# A nanobody against the toxin RelE

Target, the addiction module toxin RelE from Pseudomonadota: MARVEWTKHALKQLKSIPGNYRKAISEKISMLQRYPALVANLDIKKMAGGEGEFRMRVGDYRVIYRIENGEPVVITIQRIARRTSTTY

Starting nanobody: QVQLVQSGGGLVQAGGSLRLSCAASVRVSDLAGVGWYRQAPGKQRELVADIWSSGLIIYADSGKGRFTISRDNAKNTVYLQMNRLKPEDTAVYYCHALLHFIPNDNAWGQGTQVTVSS

Here is the predicted structure of the unmutated complex.
Amino acid sequence: MARVEWTKHALKQLKSIPGNYRKAISEKISMLQRYPALVANLDIKKMAGGEGEFRMRVGDYRVIYRIENGEPVVITIQRIARRTSTTY
Amino acid sequence: QVQLVQSGGGLVQAGGSLRLSCAASVRVSDLAGVGWYRQAPGKQRELVADIWSSGLIIYADSGKGRFTISRDNAKNTVYLQMNRLKPEDTAVYYCHALLHFIPNDNAWGQGTQVTVSS
Repeated sequence: MARVEWTKHALKQLKSIPGNYRKAISEKISMLQRYPALVANLDIKKMAGGEGEFRMRVGDYRVIYRIENGEPVVITIQRIARRTSTTY
Repeated sequence: QVQLVQSGGGLVQAGGSLRLSCAASVRVSDLAGVGWYRQAPGKQRELVADIWSSGLIIYADSGKGRFTISRDNAKNTVYLQMNRLKPEDTAVYYCHALLHFIPNDNAWGQGTQVTVSS
């Protein structure tokens, strides 16, 4: 299992999300806590840029997180953004 | 604080059935997820089944097709129905709960021994 930590930024973003979407995001982040189990059940991609960041999609939202190896493994939720941030 | 009280378990012959129960001190519908783990002697604790607040259910391969996880929100209880038990299912079984919005604040049940004789 992994320890989950939150940046202040990610917590602020979470609080601004409507309640039904917030619960969905919380559930998927709780599934991350079972790391390395259940990873195949989550919509995850490794992000470019070499910082060890991952993107997890939850409905219209993206959860950006880092994994730091150790005992315990630490997963830090960096930010949560809606996918509507288009170039259009 | 979430407290989980387990019941069920015991000695059963191969081919038999058991139902494990996990009663929560809070509404089960308010938890992000509840799962069952097991630990056989000399082995690491492994996931058996999960039920999530959305209704999503996930089974590990070891019990797939034989085990059923369910919840009864009125009784604040999660169940693991184990059918066609095999000696290799012998382990201490633990329920585990994860809370919404409170990372790392999780709860373990006290564990229950399941012993399957051949």

The site centred on the target's helix bearing Ser26, Glu27, Ser30, Met31, Gln33 and Arg34. On one side lay the loop around Leu38; on the other, the N-terminus and the strand carrying Arg3, Val4 and Trp6. The nanobody met this surface with its CDR2 and CDR3 loops and part of its framework. Numbering runs sequentially along each chain, without an antibody scheme.

All structures and binding outcomes here were computed, and none was measured in the lab. Each variant was made from, and compared with, the working design, meaning the best so far. Changed residues always belong to the binder.

## The helix and its flanks

The first variant had glutamate in place of Asp50, phenylalanine in place of Leu98 and serine in place of Pro103. Asp50 had formed a salt bridge with the target's Arg34, Leu98 had lain against Ser30, Gln33 and Arg34, and Pro103 against Val4 and Trp6. Together these changes were predicted to impair binding severely, and no reliable pose emerged. Longer or bulkier side chains may have crowded Arg34, though no single change could be blamed.

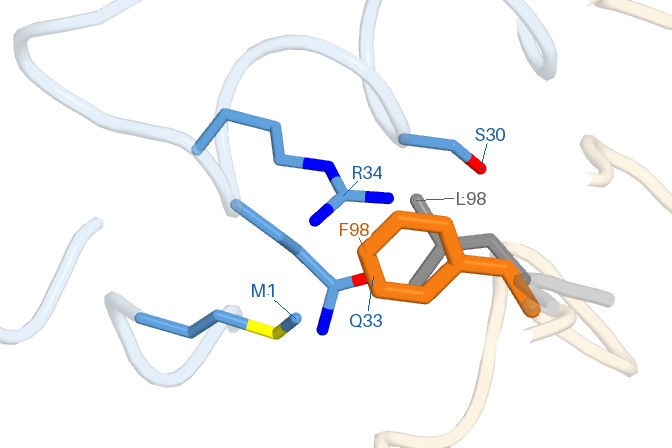
Phenylalanine in place of Leu98 near the target's Ser30, Gln33 and Arg34, with the old side chain gray, the new one orange and target residues blue. Throughout, dashed lines are the polar contacts of just the one model drawn; a bond that most other predictions lack is treated as absent in the text.

Next came valine in place of Ile58 and asparagine in place of His100. Ile58 had touched the target's Leu38 and Asn41; His100 had rested on Lys23, Ser26 and Glu27, hydrogen-bonding to Ser26. With these changes, the binder was expected to bind worse. Val58 reached only Leu38, Asn100 held no steady contact, and the neighbouring Phe101 lost its backbone hydrogen bond to Ser26. Smaller side chains apparently gave up more than new contacts elsewhere repaid.

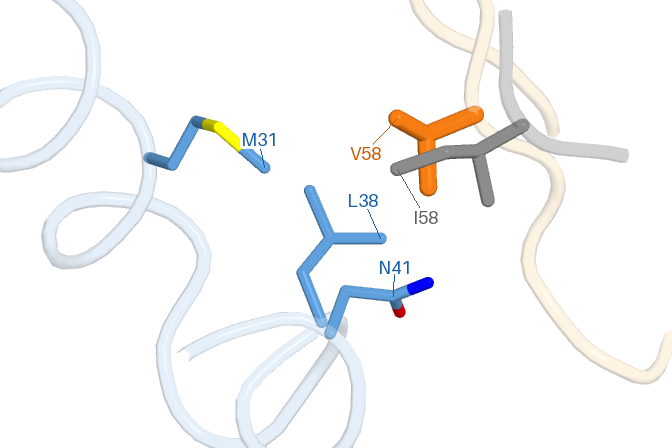
Valine in place of Ile58, with the target's Met31, Leu38 and Asn41.

The same positions then took serine in place of Ile58 and proline in place of His100, along with tyrosine in place of Asn104, which had touched the target's Arg3 and Val4 and hydrogen-bonded to Val4's backbone. The complex was predicted to form less readily. Tyr104 spread across Val4, Trp6, Ser26, Ile29 and Ser30 and bonded to Ser26's backbone, but Ser58 lost steady contact and Pro100 only grazed Ser26. Those losses may have outweighed the tyrosine's new contacts.

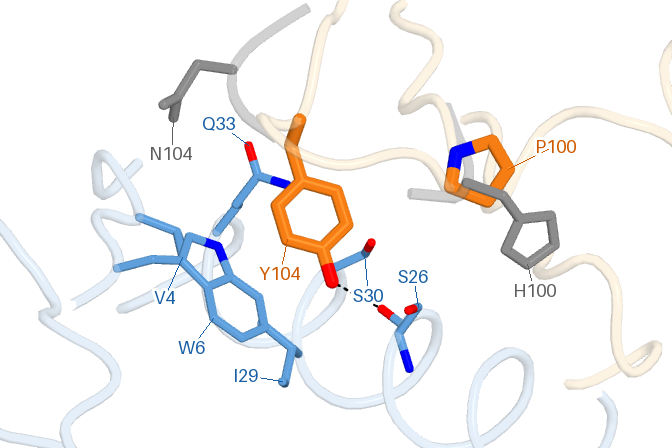
Tyrosine in place of Asn104 and proline in place of His100 near the target's Val4, Trp6 and Ser26, with the old binder laid onto the new pose.

Another variant put phenylalanine in place of Ile58, beside the target's Leu38 and Asn41, and valine in place of Pro103, beside Val4 and Trp6. The pair probably improved binding, according to the prediction, and this became the working design. Phe58 kept the old contacts and added Met31, while Val103 only brushed Gln33. The binder's Phe101 now made its backbone hydrogen bond to Ser30. A larger ring plausibly covered the greasy Met31–Leu38 patch better, although valine might have helped by letting CDR3 resettle.

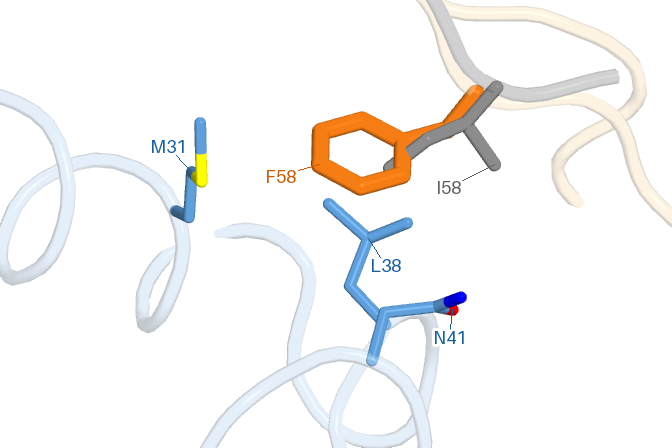
Phenylalanine in place of Ile58, with the target's Met31, Leu38 and Asn41.

## Around the target's Arg34 and Glu27

Leucine in place of Trp52 was tried alone. The tryptophan had lain across the target's Glu27, Ser30, Met31 and Arg34. With leucine, the binder was predicted to bind far worse, and no dependable pose remained. A broad, flat indole can span neighbouring helical turns, which leucine was probably too small to do.

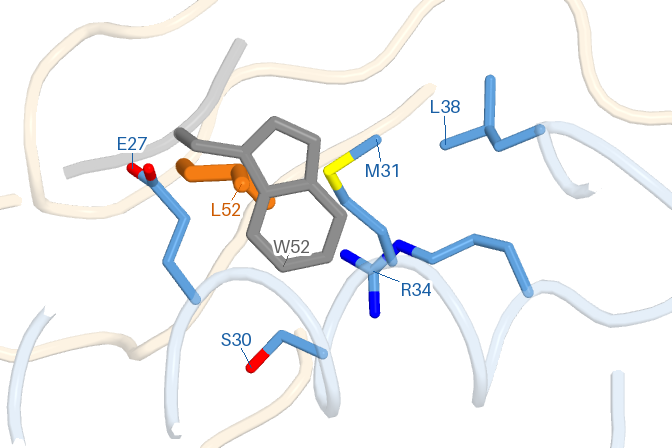
Leucine in place of Trp52, with the target's Glu27, Ser30, Met31 and Arg34.

The next variant combined threonine in place of Asp50, lysine in place of Leu56 and alanine in place of Asn104. The old residues had supplied the salt bridge to the target's Arg34, packing against Met31, and contacts with Arg3 and Val4's backbone, respectively. The modelled complex formed much less readily, with no settled arrangement. Losing the acid was a likely cause, but the other changes could also have contributed.

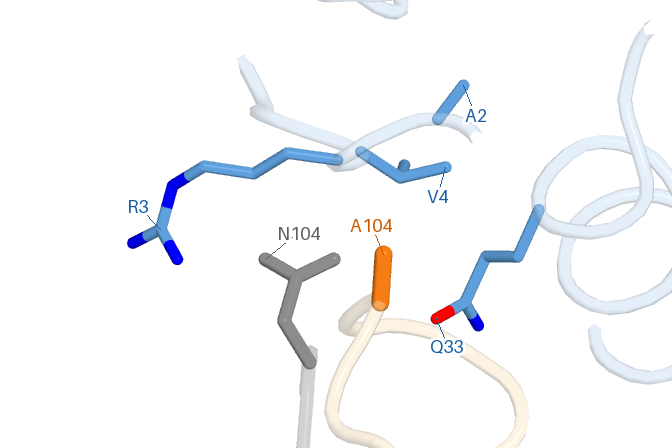
Alanine in place of Asn104 near the target's Arg3 and Val4, with the variant laid onto the earlier design's pose.

Isoleucine in place of Asp50, the partner of the target's Arg34, was then made by itself. It was predicted to impair binding greatly, and the binder could not be placed with confidence. Isoleucine offers neither charge nor hydrogen bonds from its side chain, so the arginine was presumably left without a counter-charge in the interface.

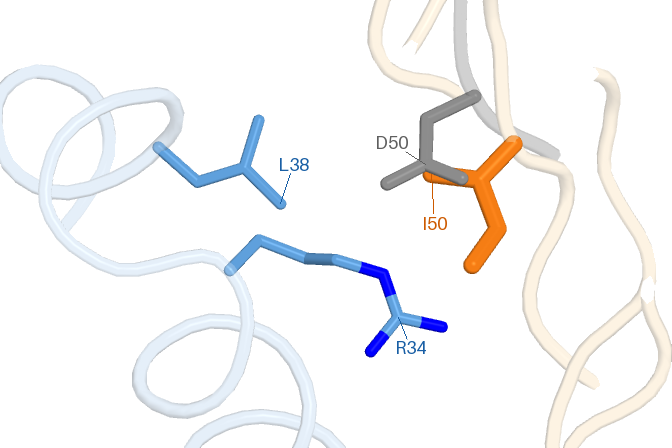
Isoleucine in place of Asp50, with the target's Arg34 and Leu38.

Tyrosine in place of Phe101 added a hydroxyl to a ring that had rested on the target's Ser26 and Glu27, while its backbone bonded to Ser30. The binder was expected to bind about equally well, so the working design stood. Tyr101 kept those contacts, reached Lys23 and hydrogen-bonded to Glu27. That bond may simply have replaced bonds to water, for little net gain.

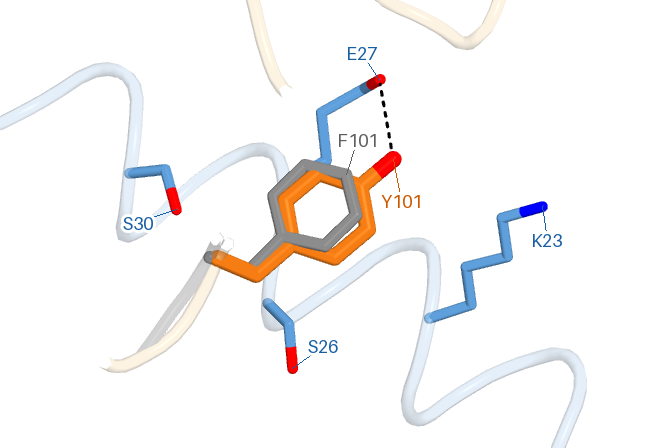
Tyrosine in place of Phe101, with the target's Lys23, Ser26, Glu27 and Ser30.

Tyrosine in place of His96 came with serine in place of Ile102. His96 had touched the target's Met1 and hydrogen-bonded to Arg34; Ile102 had leaned on Trp6. The complex was predicted to form far less readily and lacked a trustworthy pose. Tyrosine may have been too long for the space beside Arg34, or serine too small and polar for Trp6.

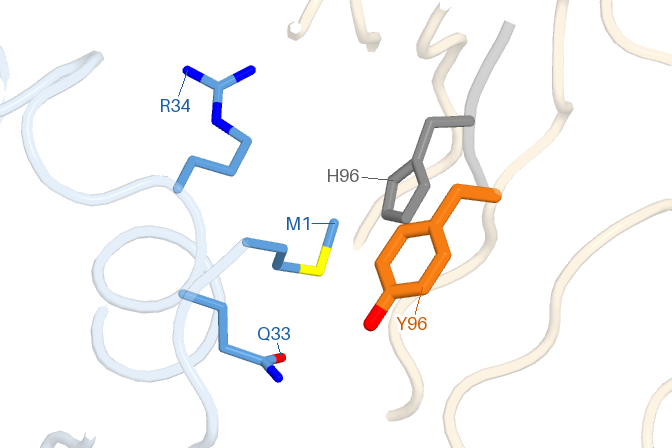
Tyrosine in place of His96, with the target's Met1, Gln33 and Arg34.

Lysine in place of Gly35, which had skimmed the target's Arg34, was combined with isoleucine in place of Asp50, that arginine's partner, and tyrosine in place of Phe101, beside Ser26 and Glu27. The computed effect was a severe loss of binding, with no clear pose. Isoleucine had done as much alone, so this said little about the lysine, though a positive charge near Arg34 seemed unpromising.

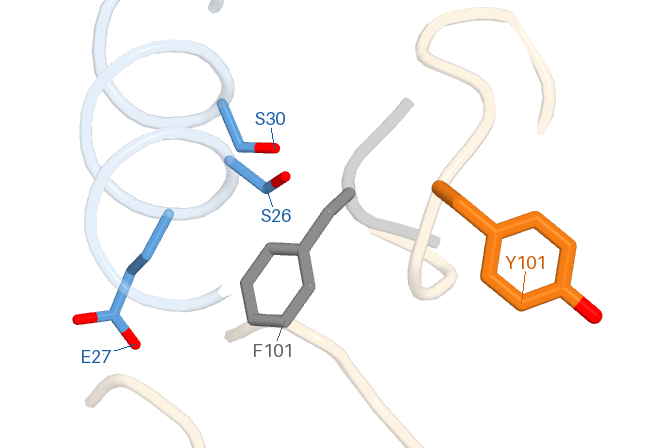
Tyrosine in place of Phe101 near the target's Ser26, Glu27 and Ser30, with the variant laid onto the earlier design's pose.

## CDR2 and CDR3 along the helix

Threonine in place of Ile57, which had no steady target contact, accompanied leucine in place of Phe101, which had met the target's Ser26, Glu27 and Ser30. With both, the binder was predicted to bind better, and the variant became the working design. Thr57 also stayed clear of the target, while Leu101 settled against Val4, Trp6, Ser26 and Ile29. That largely hydrophobic surface may have suited leucine, but an indirect effect of threonine could not be excluded.

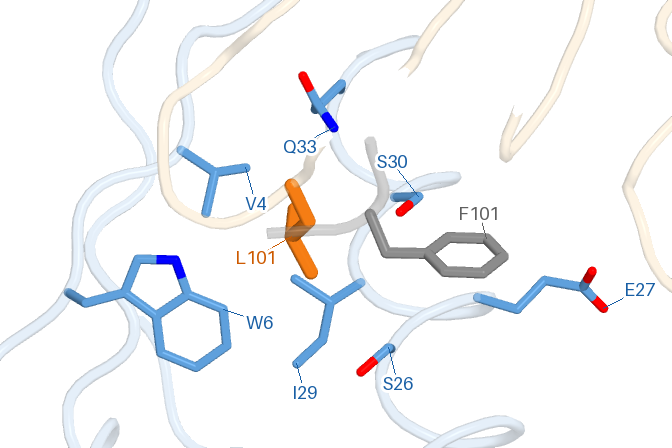
Leucine in place of Phe101, with the target's Val4, Trp6, Ser26 and Ile29.

Then came glycine in place of Ser54 and methionine in place of Leu101. Ser54 had hydrogen-bonded to the target's Glu27 through both backbone and side chain, and Leu101 had lain between helix and strand. The complex was expected to form much less readily. Gly54 scarcely met Glu27, Met101 touched only Ser26 and Ser30, and the binder's Trp108 left Met1. Lost hydrogen bonds, poorer packing or both could have been responsible.

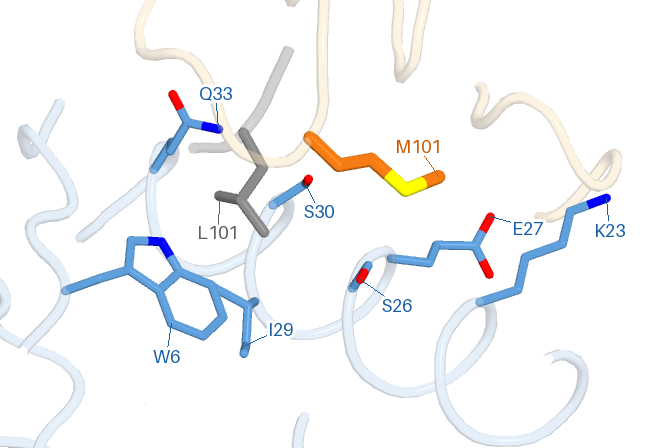
Methionine in place of Leu101, with the target's Trp6, Ser26, Ile29 and Ser30.

One variant carried aspartate in place of Gly35, at the fringe of the target's Arg34, with threonine in place of Ser53 and phenylalanine in place of Ser54, both serines having hydrogen-bonded to Glu27. These changes were predicted to impair binding badly, leaving no credible pose. Phenylalanine could not replace a hydroxyl's bond to Glu27, and position 35 may have had no room for a side chain.

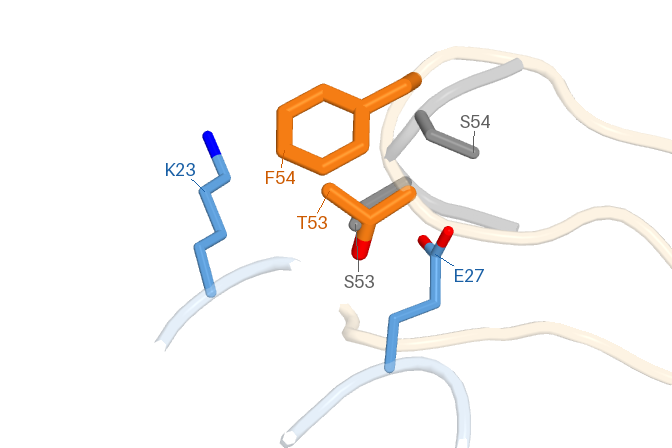
Phenylalanine in place of Ser54 and threonine in place of Ser53 near the target's Lys23 and Glu27, with the variant laid onto the earlier design's pose.

Isoleucine in place of Leu98 moved a methyl branch on a side chain that had touched the target's Gln33 and Arg34. With this single change, the modelled binder bound better, and it became the working design. Ile98 touched the same residues, so the contacts did not explain the gain. Branching nearer the backbone may have steadied the base of CDR3.

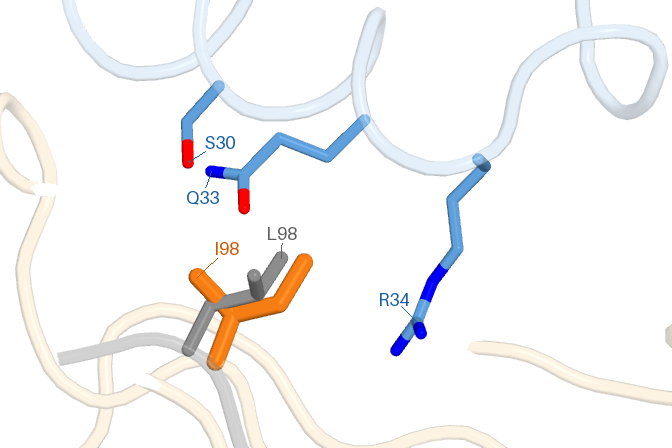
Isoleucine in place of Leu98, with the target's Ser30, Gln33 and Arg34.

Leucine in place of Ser53 was paired with phenylalanine in place of Leu101. In the current model, Ser53 hydrogen-bonded to the target's Glu27, and Leu101 had shifted to lie on Ser26 and Glu27. The complex was predicted to form about as readily, and the working design stayed. Leu53 bonded to Glu27 through its backbone; Phe101 kept leucine's contacts and added a backbone bond to Ser30. Leucine at 101 thus seemed to hold no clear advantage in this setting.

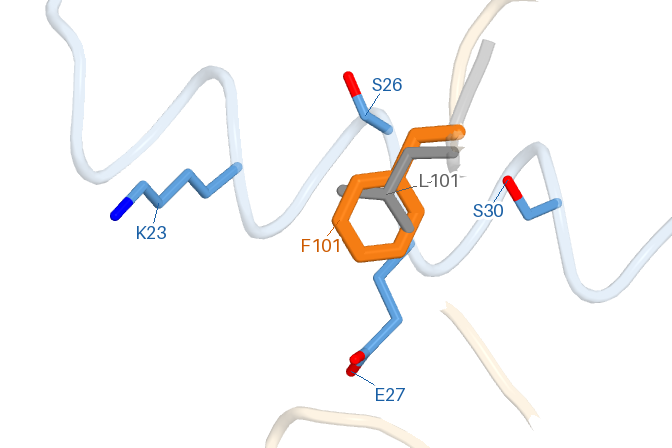
Phenylalanine in place of Leu101, with the target's Lys23, Ser26, Glu27 and Ser30.

Leucine in place of Ser53, which had bonded to the target's Glu27, was also tried alone. It made little difference to predicted binding and was not kept at this stage. Leu53 again reached Glu27 through its backbone, which suggested that the hydroxyl here was dispensable.

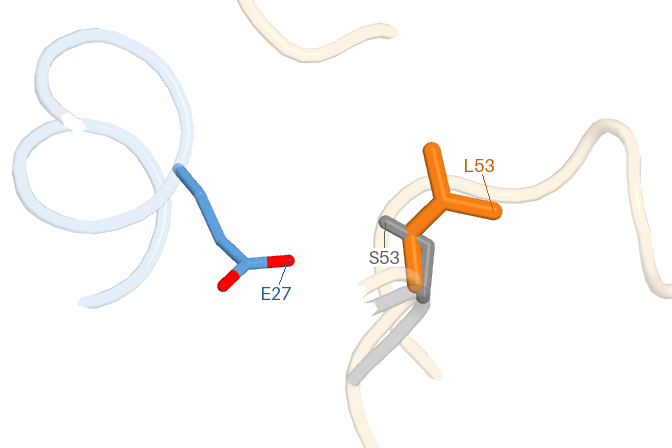
Leucine in place of Ser53, with the target's Glu27.

Threonine in place of Asp50 and arginine in place of Ser54 altered the partners of the target's Arg34 and Glu27, respectively. With both changes, the binder was expected to bind far worse, and its position became uncertain. Arginine could in principle have paired with Glu27, but evidently did not make up for losing the acid and the serine.

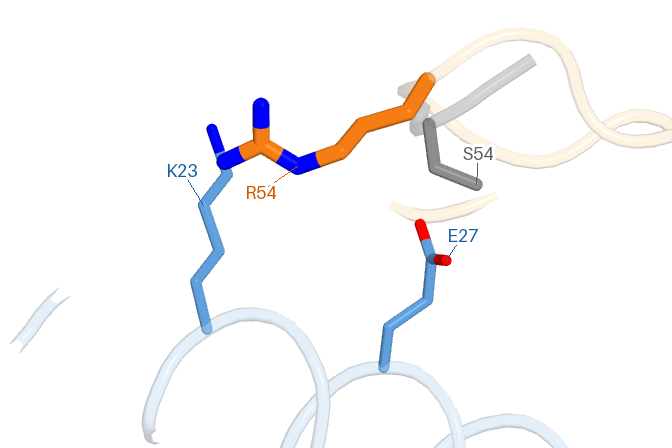
Arginine in place of Ser54 near the target's Lys23 and Glu27, with the variant laid onto the earlier design's pose.

Leucine in place of Ser53, beside the target's Glu27, returned with leucine in place of Ile102 and serine in place of Val103. Ile102 had touched Trp6 and Leu14, while Val103 had grazed Gln33. The complex was predicted to form more readily, making this the working design. Leu53 bonded to Glu27 as before. Leu102 kept Trp6 and Leu14, added Ser26 and made a backbone hydrogen bond to Ser30, while Ser103 made one to Gln33. Since Leu53 alone had been neutral, the gain probably came from a better-seated CDR3 tip.

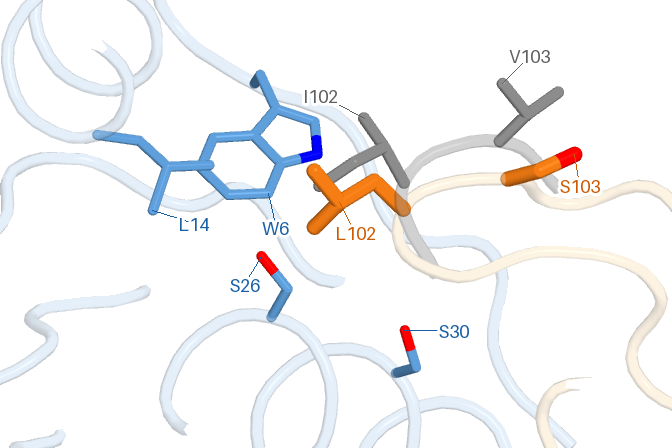
Leucine in place of Ile102 and serine in place of Val103, with the target's Trp6, Leu14, Ser26 and Ser30.

A further variant had tryptophan in place of Gly33, serine in place of Trp52 and arginine in place of Asn104. The binder's Gly33 had brushed the target's Arg34, Trp52 had covered Glu27, Ser30 and Met31, and Asn104 had met Arg3 and Val4's backbone. These changes were predicted to impair binding sharply, and no firm pose was found. Removing Trp52 was probably enough, given the earlier result with leucine, though placing arginine beside Arg3 may have added repulsion.

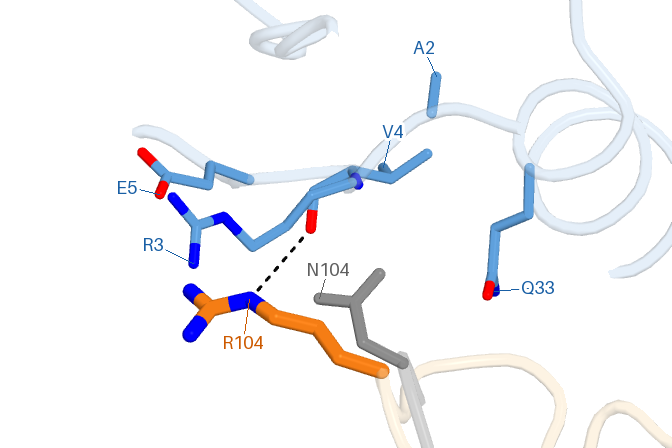
Arginine in place of Asn104 near the target's Arg3, Val4 and Glu5, with the variant laid onto the earlier design's pose.

## What the target wants from a binder

The best design carried Leu53, Thr57, Phe58, Ile98, Leu101, Leu102 and Ser103. It was predicted to bind far better than the starting nanobody, with a confidently modelled interface.

Its sequence: QVQLVQSGGGLVQAGGSLRLSCAASVRVSDLAGVGWYRQAPGKQRELVADIWLSGLTFYADSGKGRFTISRDNAKNTVYLQMNRLKPEDTAVYYCHAILHLLSNDNAWGQGTQVTVSS

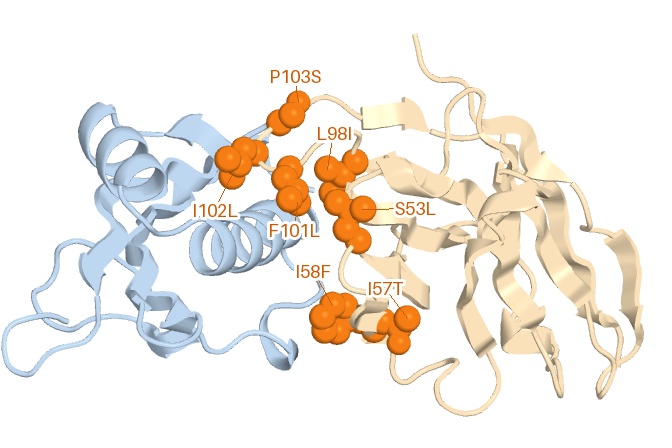
The whole final complex, with the target pale blue, the binder pale orange and side chains that differ from the start as orange spheres.

The predictions favored a binder built around the target's Arg34, with Asp50 supplying a negative charge, His96 a hydrogen bond, and Tyr37, Leu47 and Ile98 the surrounding packing. They also favored the broad ring of Trp52 across the helix. Single changes at 50, 52 and 98 gave the clearest evidence.

Combined changes pointed, less firmly, to a large hydrophobic residue at 58 for the target's Met31 and Leu38, and a small hydrogen-bond donor at 54 for Glu27. In CDR3 they favored leucine at 102 against Trp6 and Leu14, backbone bonds from 102 and 103 to the helix, and Asn104 at the strand. Position 53 accepted serine or leucine, and 101 accommodated leucine or an aromatic ring.

The predictions argued most strongly against removing the acid at 50 or shrinking Trp52. Smaller residues at 58, replacements for Ser54 and added bulk near the target's Arg34 also appeared only in variants predicted to bind worse, though always alongside other changes.